# Design review: a helical minibinder against THEM4

The site on the acyl-coenzyme A thioesterase THEM4 from Chloroflexota posed a problem of mixed chemistry. Its strands exposed small and aliphatic side chains close to several arginines and a loop bearing proline and histidine, so a binder had to accommodate nonpolar surface and charge side by side.

Target sequence: MRKQPNSRMCFVCGMENPAGLKLSFFESSPGEAQAQWIAPDHFQGYPGVVHGGIVASLLDEVAGRAVMGGEQPRFMVTATLEVKYRKPVPVGVDLHLSGRVITDRGRLAQVHSQLTLSDGSVAAEADVLLARSPHSESDLSEADRLGWRVYPDVRSDD

Starting binder, 66 residues: DEEKREYGRQLKDVARLYATMTTSEEALELLDRAIEILDESTSKEALDEVFRILDDAEAAIDAERQ

Predicted starting complex, target first:
């Protein structure tokens, strides 16, 4: 699997966001993306359970990552996010995120995303409609604004 | 058909999203027009027209940001 770049300050993937979740994403095949995460306690809603808004942010982000295949960055904006919550998502355990493109029409794309527990069951899933960003004609310019780069897996400044 | 109606609904959602991202009168007028067309028809001709309108709206939004 190929590791995708992170942004600097995104809530989900921003590696320099002190309040962020700091996930990294991997392209498993064209139109598919994955991530793994263990939720710290301070992201709980009800005791021991990840807040539904955090779950939604994960499902949203992995959907956007699924459309980022290919040689150049492609940044889309979420138009709709329809989340179905199936089971509580515990803090402190291994979580698996996946996104798969259903249709891609260039200007917009449909993605299905899932959060899966270690027993293989789906705890939450979403249908996501993504739209081409209207803010810039160049994805390279947007990449610069985001600080889009691959972060090393090992911290060097111990 | 069903596919065109679904695409039309999706384009309306995109237009509504874009409307939250701008204060440009030009962009907002174009986005309103796109939604209005899609409320009336999702024929090939309507979808093609909306496609062009959205290009113009994107350009107006991008120019505002610059």
């Amino acid at each position: 699997m190929r590791k995708q770049p992170n942004s600097r300050m995104c809530f989900v993937c921003g590696m320099e966001n002190p309040a962020g979740l700091k996930l990294s994403f991997f392209e498993s095949s064209p139109g598919e993306a994955q991530a793994q995460w263990i939720a710290p306690d301070h992201f709980q809603g009800y005791p021991g359970v990840v807040h539904g808004g955090i779950v939604a942010s994960l499902l949203d982000e992995v959907a956007g990552r699924a459309v980022m295949g290919g040689e150049q960055p492609r940044f889309m904006v979420t138009a709709t996010l329809e989340v179905k919550y199936r089971k509580p998502v515990p803090v402190g355990v291994d979580l698996h995120l996946s996104g798969r493109v259903i249709t891609d029409r260039g200007r917009l794309a449909q993605v299905h995303s899932q959060l899966t527990l270690s027993d293989g069951s789906v705890a939450a899933e979403a249908d996501v409609l993504l739209a081409r960003s209207p803010h810039s004609e160049s994805d390279l310019s947007e990449a610069d604004r985001l600080g889009w780069r691959v972060y090393p897996d090992v911290r060097s400044d111990d | 058909d069903e596919e065109k109606r679904e695409y039309g609904r999706q384009l309306k959602d995109v237009a509504r999203l874009y409307a939250t991202m701008t204060t440009s009168e030009e962009a907002l007028e174009l986005l309103d027009r796109a939604i209005e067309i899609l409320d009336e028809s999702t024929s090939k001709e309507a979808l093609d027209e909306v496609f062009r309108i959205l290009d113009d709206a994107e350009a107006a939004i991008d120019a505002e940001r610059q």

All structures and outcomes here were computed rather than measured, and remain plausible but unverified predictions.

In the starting model, binder helix 1 lay across the target's strands, while helix 3 faced target Arg107, Arg132 and the loop around Pro134. Each candidate was built on and compared with the best design so far, called the reference.

## 1. L54A and E58K

What L54A and E58K produced was much weaker predicted binding. In helix 3, Leu54 had rested against target Arg107, while Glu58 had formed salt bridges with Arg107 and Arg132 and touched Pro134. The candidate could not be placed reliably, so its contacts were unknown. Lysine facing arginines would plausibly be repelled, but that effect could not be separated from the loss of leucine's bulk.

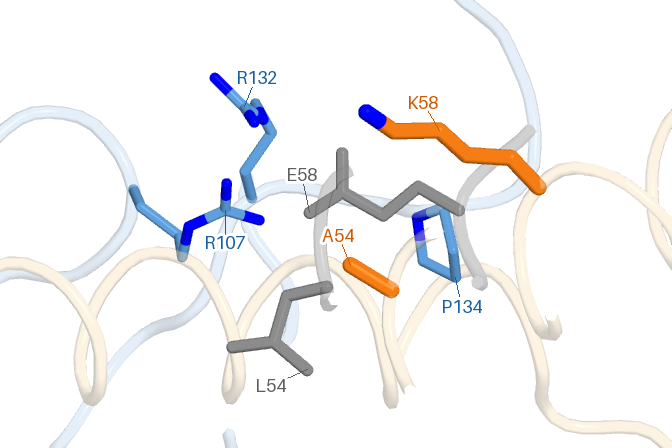
E58K and L54A are laid onto the earlier design's pose near Arg107, Arg132 and Pro134, with old side chains gray, new ones orange and target residues blue. Throughout, dashed lines are the polar contacts of just the one model drawn; the text goes by what most predictions agree on, which may be fewer bonds.

## 2. Y7M

With Y7M, predicted binding held about steady, and the reference was kept. Methionine in helix 1 lay against target Arg105 and Leu108, as tyrosine had, although binder Gln10 lost its hydrogen bond to target Gln110. A long nonpolar side chain apparently could stand in for the aromatic ring.

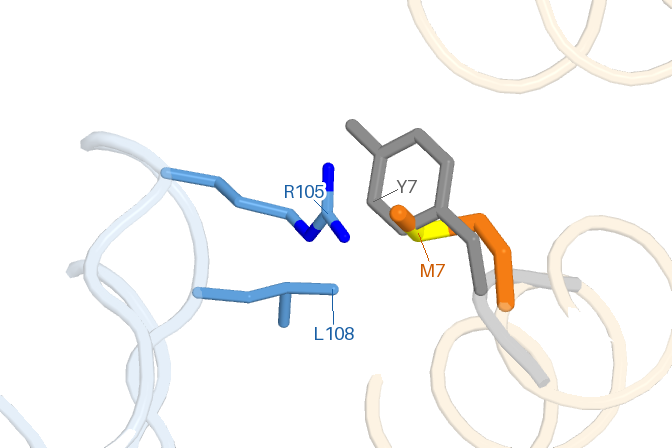
Y7M is shown with target Arg105 and Leu108.

## 3. M21Y and R65Y

Once M21Y and R65Y were made, the reference was outperformed in predicted binding. In helix 1, Met21 had touched target Pro134, and Tyr21 reached His135 as well. In helix 3, Tyr65 kept arginine's contact with His135 while removing a positive charge near target Arg145. Binder Gln10 stopped packing against target Gln110. Broader coverage of the loop or reduced repulsion could have explained the gain, and both substitutions were carried forward.

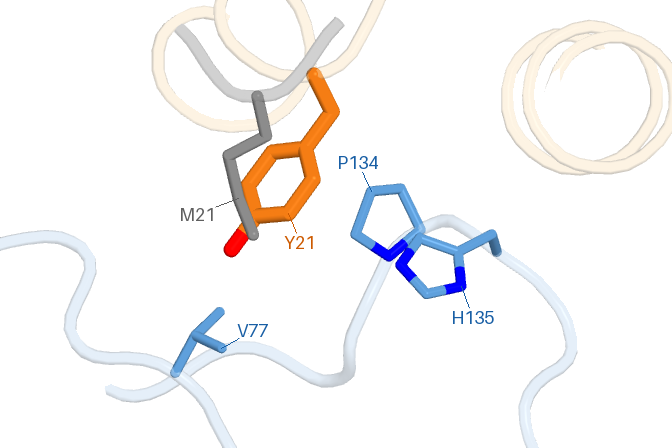
M21Y is shown with target Val77, Pro134 and His135.

## 4. Y7E and Y18F

For the candidate with Y7E and Y18F, predicted affinity fell sharply, and neither substitution was kept. No dependable pose emerged. Binder Tyr7 had covered target Arg105 and Leu108, while Tyr18, also in helix 1, had touched Pro134 and hydrogen-bonded to the backbone of Arg132. Glutamate is a poor partner for leucine, and phenylalanine lacks the hydroxyl for that bond, so either substitution could have contributed.

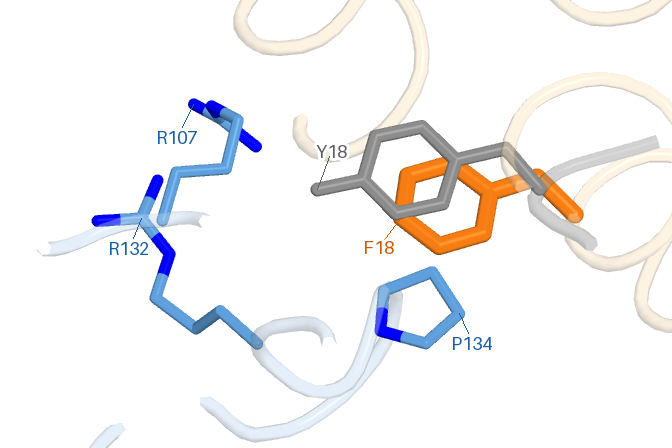
Y18F is shown with target Arg107, Arg132 and Pro134.

## 5. F51Q

What F51Q produced was essentially unaltered binding in the model, so the reference stood. Phe51 in helix 3 had leaned on target Arg107 and hydrogen-bonded to it through the binder backbone. Glutamine preserved the backbone bond and replaced the packing with a side-chain hydrogen bond, apparently an even exchange.

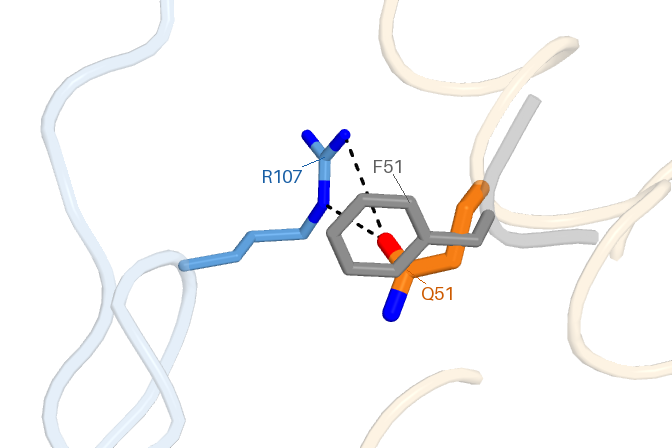
F51Q is shown with target Arg107.

## 6. D62E

With D62E, computed binding hardly moved, and aspartate stayed. Asp62 in helix 3 had sat against target Ser136, hydrogen-bonding to its backbone and side chain. The longer glutamate only grazed Ser136 and Pro134. Those bonds seemed to add little, perhaps because water competes well for polar groups on a loop.

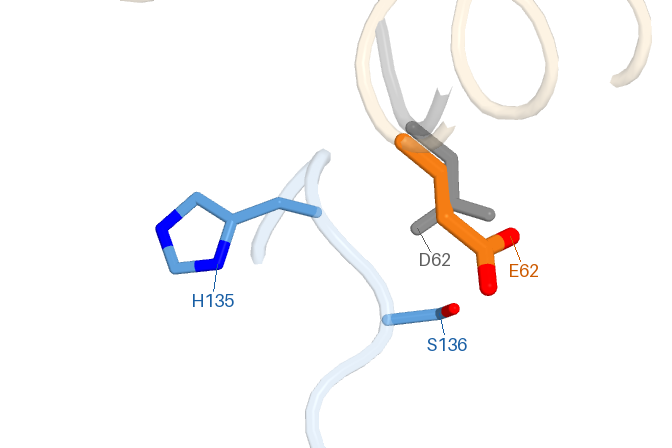
D62E is shown with target His135 and Ser136.

## 7. Y18L

When Y18L was tried, the reference remained the better predicted binder. Leucine still met target Pro134 but could not reproduce tyrosine's hydrogen bond to the Arg132 backbone. Binder Glu58 also lost contact with Pro134. Nonpolar contact alone therefore appeared insufficient here, although the hydroxyl and the ring had been removed together.

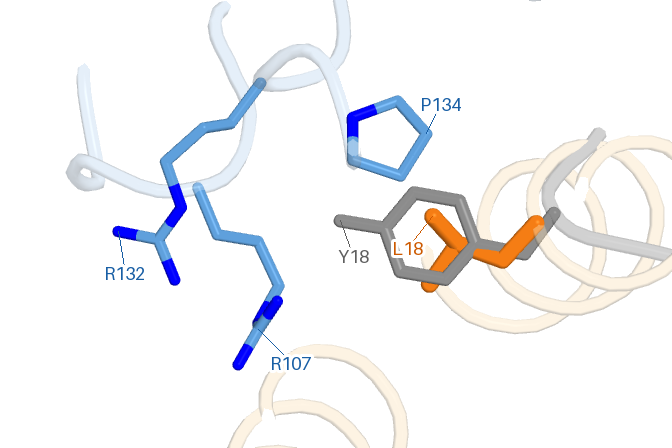
Y18L is shown with target Arg107, Arg132 and Pro134.

## 8. Y7D and Y21H

For the candidate with Y7D and Y21H, expected affinity dropped far below that of the reference, and both were discarded. Binder Asp7 formed a salt bridge with target Arg105 but gave up tyrosine's packing there and on Leu108. Binder His21 retained target Pro134 and lost His135. Elsewhere, binder Gln10 regained packing against Gln110, and Phe51 lost its backbone bond to Arg107. The new charge pair apparently could not repay the lost contacts, though neither substitution was isolated.

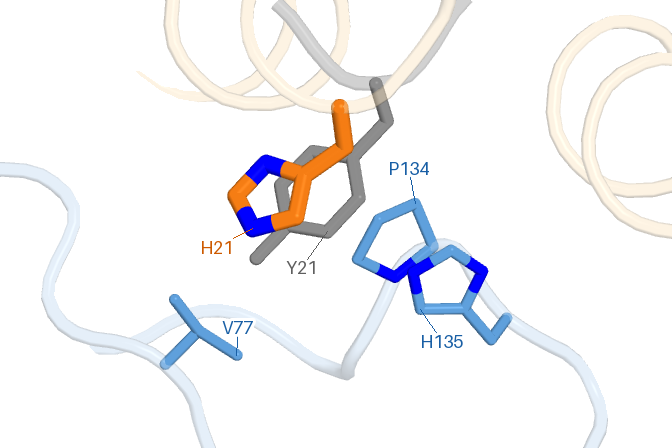
Y21H is shown with target Val77, Pro134 and His135.

## 9. L17V

What L17V produced was tighter predicted binding, and this candidate became the reference. Valine in helix 1 touched target Ala79, just as leucine had. The differences lay elsewhere: binder Gln10, Tyr21 and Ile61 gained contact with target Gln110, Val77 and His135, respectively, while binder Glu58 left Pro134. The shorter side chain may have let its neighbours settle closer to the target.

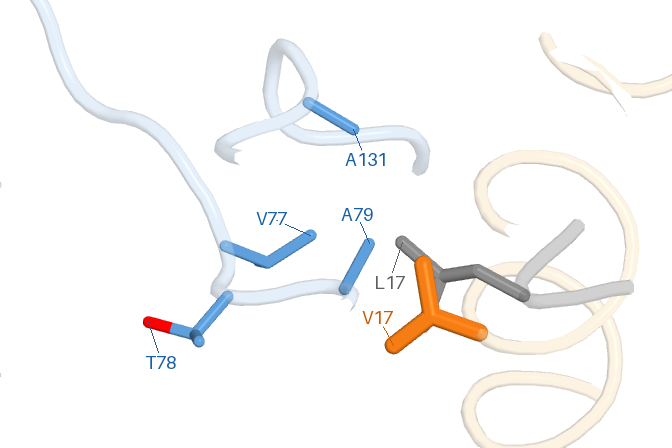
L17V is shown with target Val77, Thr78, Ala79 and Ala131.

## 10. Y65R

With Y65R, modelled binding held roughly steady, and Tyr65 was retained. Arginine kept the contact with target His135 and formed a salt bridge with Glu142, but also lay against the like-charged Arg145. Binder Ile61 lost His135, and Asp62 lost its bond to the Ser136 backbone. Because this reversal cost so little, Tyr21 was probably the main source of the gain in candidate 3.

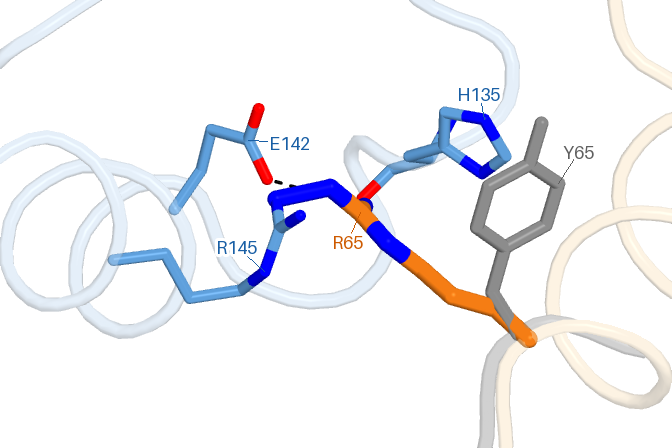
Y65R is shown with target His135, Glu142 and Arg145.

## 11. Y7N

After Y7N, the reference was still predicted to be the better binder. Asparagine hydrogen-bonded to target Arg105 but no longer packed against it or Leu108. Binder Gln10 lost its packing on Gln110 and Phe51 its backbone bond to Arg107, while Glu58 regained Pro134. Set beside the tolerated methionine, this suggested that position 7 needed nonpolar bulk more than a polar link to arginine.

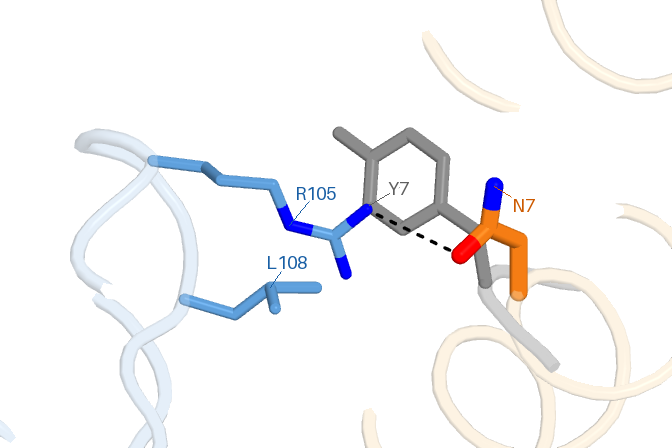
Y7N is shown with target Arg105 and Leu108.

## 12. D13E and F51N

For the candidate with D13E and F51N, predicted affinity rose, and both substitutions entered the reference. In helix 1, Glu13 kept aspartate's contact with target Thr80 and, being a methylene longer, also reached Leu129. Binder Asn51 bonded to target Arg107 through its side chain, replacing the backbone bond of Phe51. The neutral result for the similar F51Q hinted that Glu13 mattered more, but neither substitution was tested alone.

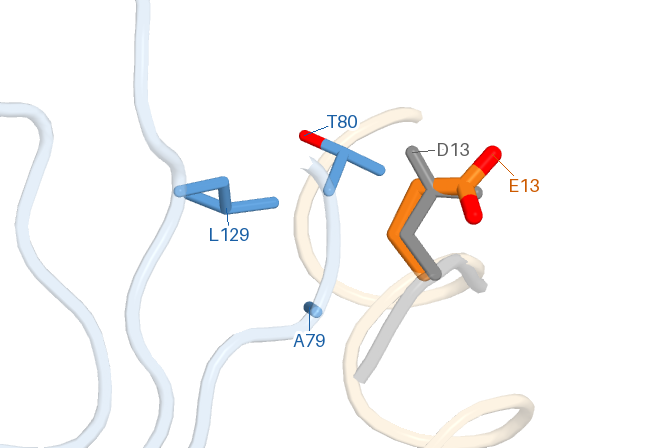
D13E is shown with target Ala79, Thr80 and Leu129.

## 13. D55Y

What D55Y produced was weaker computed binding, and it was dropped. Asp55 in helix 3 had formed salt bridges with target Arg107 and Arg132, whereas tyrosine merely brushed Arg107. Aromatic rings can stack on arginine, but this positively charged patch seemed better served by a carboxylate.

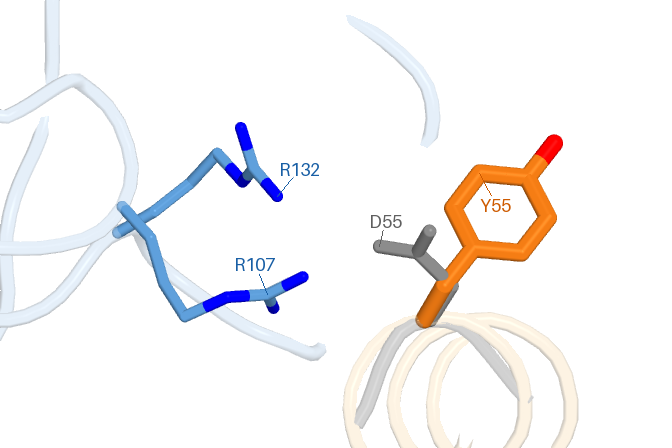
D55Y is shown with target Arg107 and Arg132.

## 14. D55N and E58L

With D55N and E58L, predicted binding weakened, so both acids stayed. Each had paired with target Arg107 and Arg132. Now binder Asn55 offered only a hydrogen bond to Arg107, and Leu58 rested on Pro134. Binder Tyr18 gained contact with target Ala131, but Ile61 lost His135 and Asp62 lost its bond to the Ser136 backbone. Removing the negative charges was the likely cause, with each position's share unresolved.

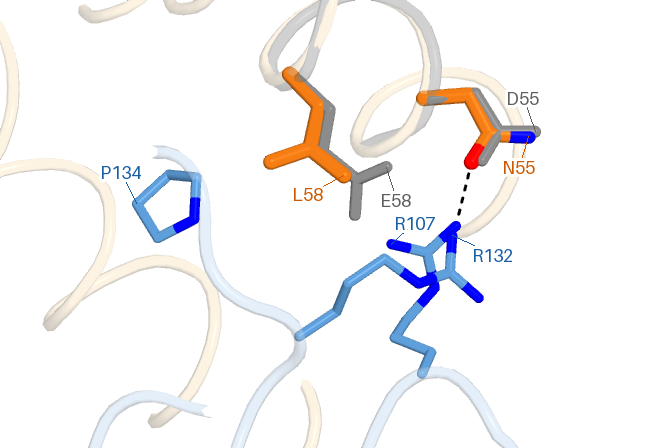
E58L and D55N are shown with target Arg107, Arg132 and Pro134.

## 15. D62V and Y65K

Once D62V and Y65K were made, the reference was roughly matched in predicted binding and remained in place. Binder Val62 still touched target Ser136 and Glu137, giving up hydrogen bonds to their backbones but also removing a negative charge near Glu137. Binder Lys65 met target His135 as tyrosine had, although Ile61 lost that contact. Relief of repulsion may have offset the losses, or these contacts may simply have mattered little.

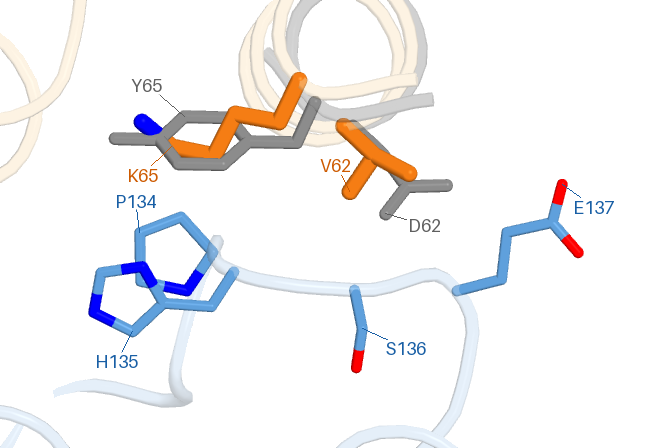
D62V and Y65K are shown with target Pro134, His135, Ser136 and Glu137.

## 16. Q10V

For the Q10V candidate, predicted affinity fell steeply, and glutamine was kept. Gln10 in helix 1 had nestled among target Leu108, Gln110 and Leu129 and hydrogen-bonded to Gln110. The valine version had no trustworthy placement on the target. Its short, branched side chain presumably lacked the reach for that packing, and it had no amide for the bond.

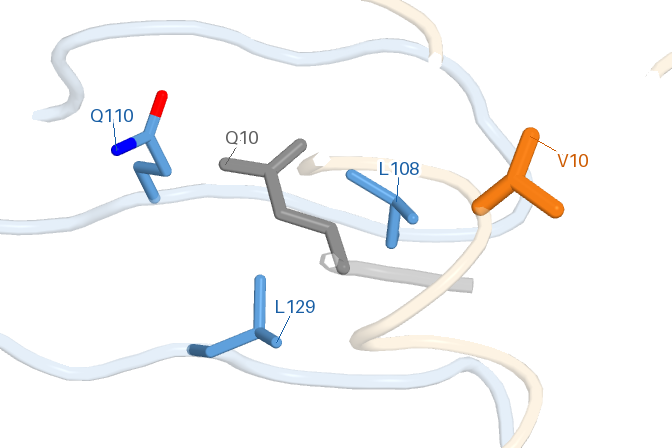
Q10V is laid onto the earlier design's pose beside target Leu108, Gln110 and Leu129.

## The resulting design

Candidate 12 was the best overall, carrying D13E, L17V, M21Y, F51N and R65Y. It was predicted to bind far better than the starting design, with a confidently modelled interface.

Final sequence: DEEKREYGRQLKEVARVYATYTTSEEALELLDRAIEILDESTSKEALDEVNRILDDAEAAIDAEYQ

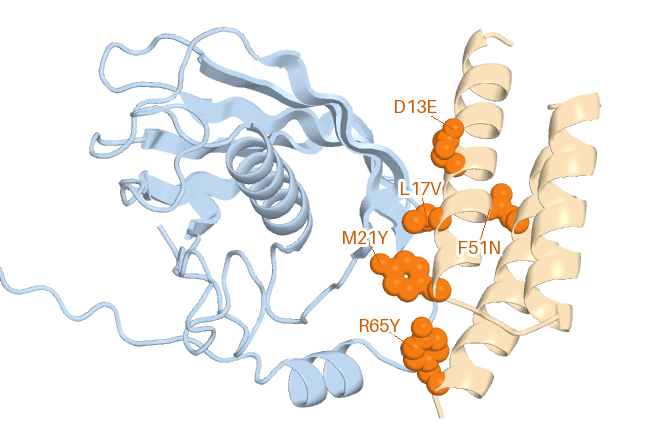
The whole final complex is shown with the target pale blue, the binder pale orange and side chains that differ from the start as orange spheres.

## What the target wants from a binder

On helix 1, the predictions favored a large, mostly nonpolar side chain at position 7 against target Arg105 and Leu108, glutamine at 10 beside Gln110, and tyrosine at 18 to reach the Arg132 backbone. They also preferred compact valine at 17 and, probably, tyrosine at 21 over Pro134 and His135. Glu13 was supported only together with Asn51. Binder Leu11 and Val14 added nonpolar contacts, and Glu3 paired with target Arg105, but none of these was varied.

On helix 3, the predictions favored acids at 55 and 58 facing target Arg107 and Arg132, while positions 51, 62 and 65 accepted varied chemistry. They argued against neutralizing or reversing that acidic pair, placing short polar residues at 7, or trading Gln10 or Tyr18 for smaller aliphatic side chains.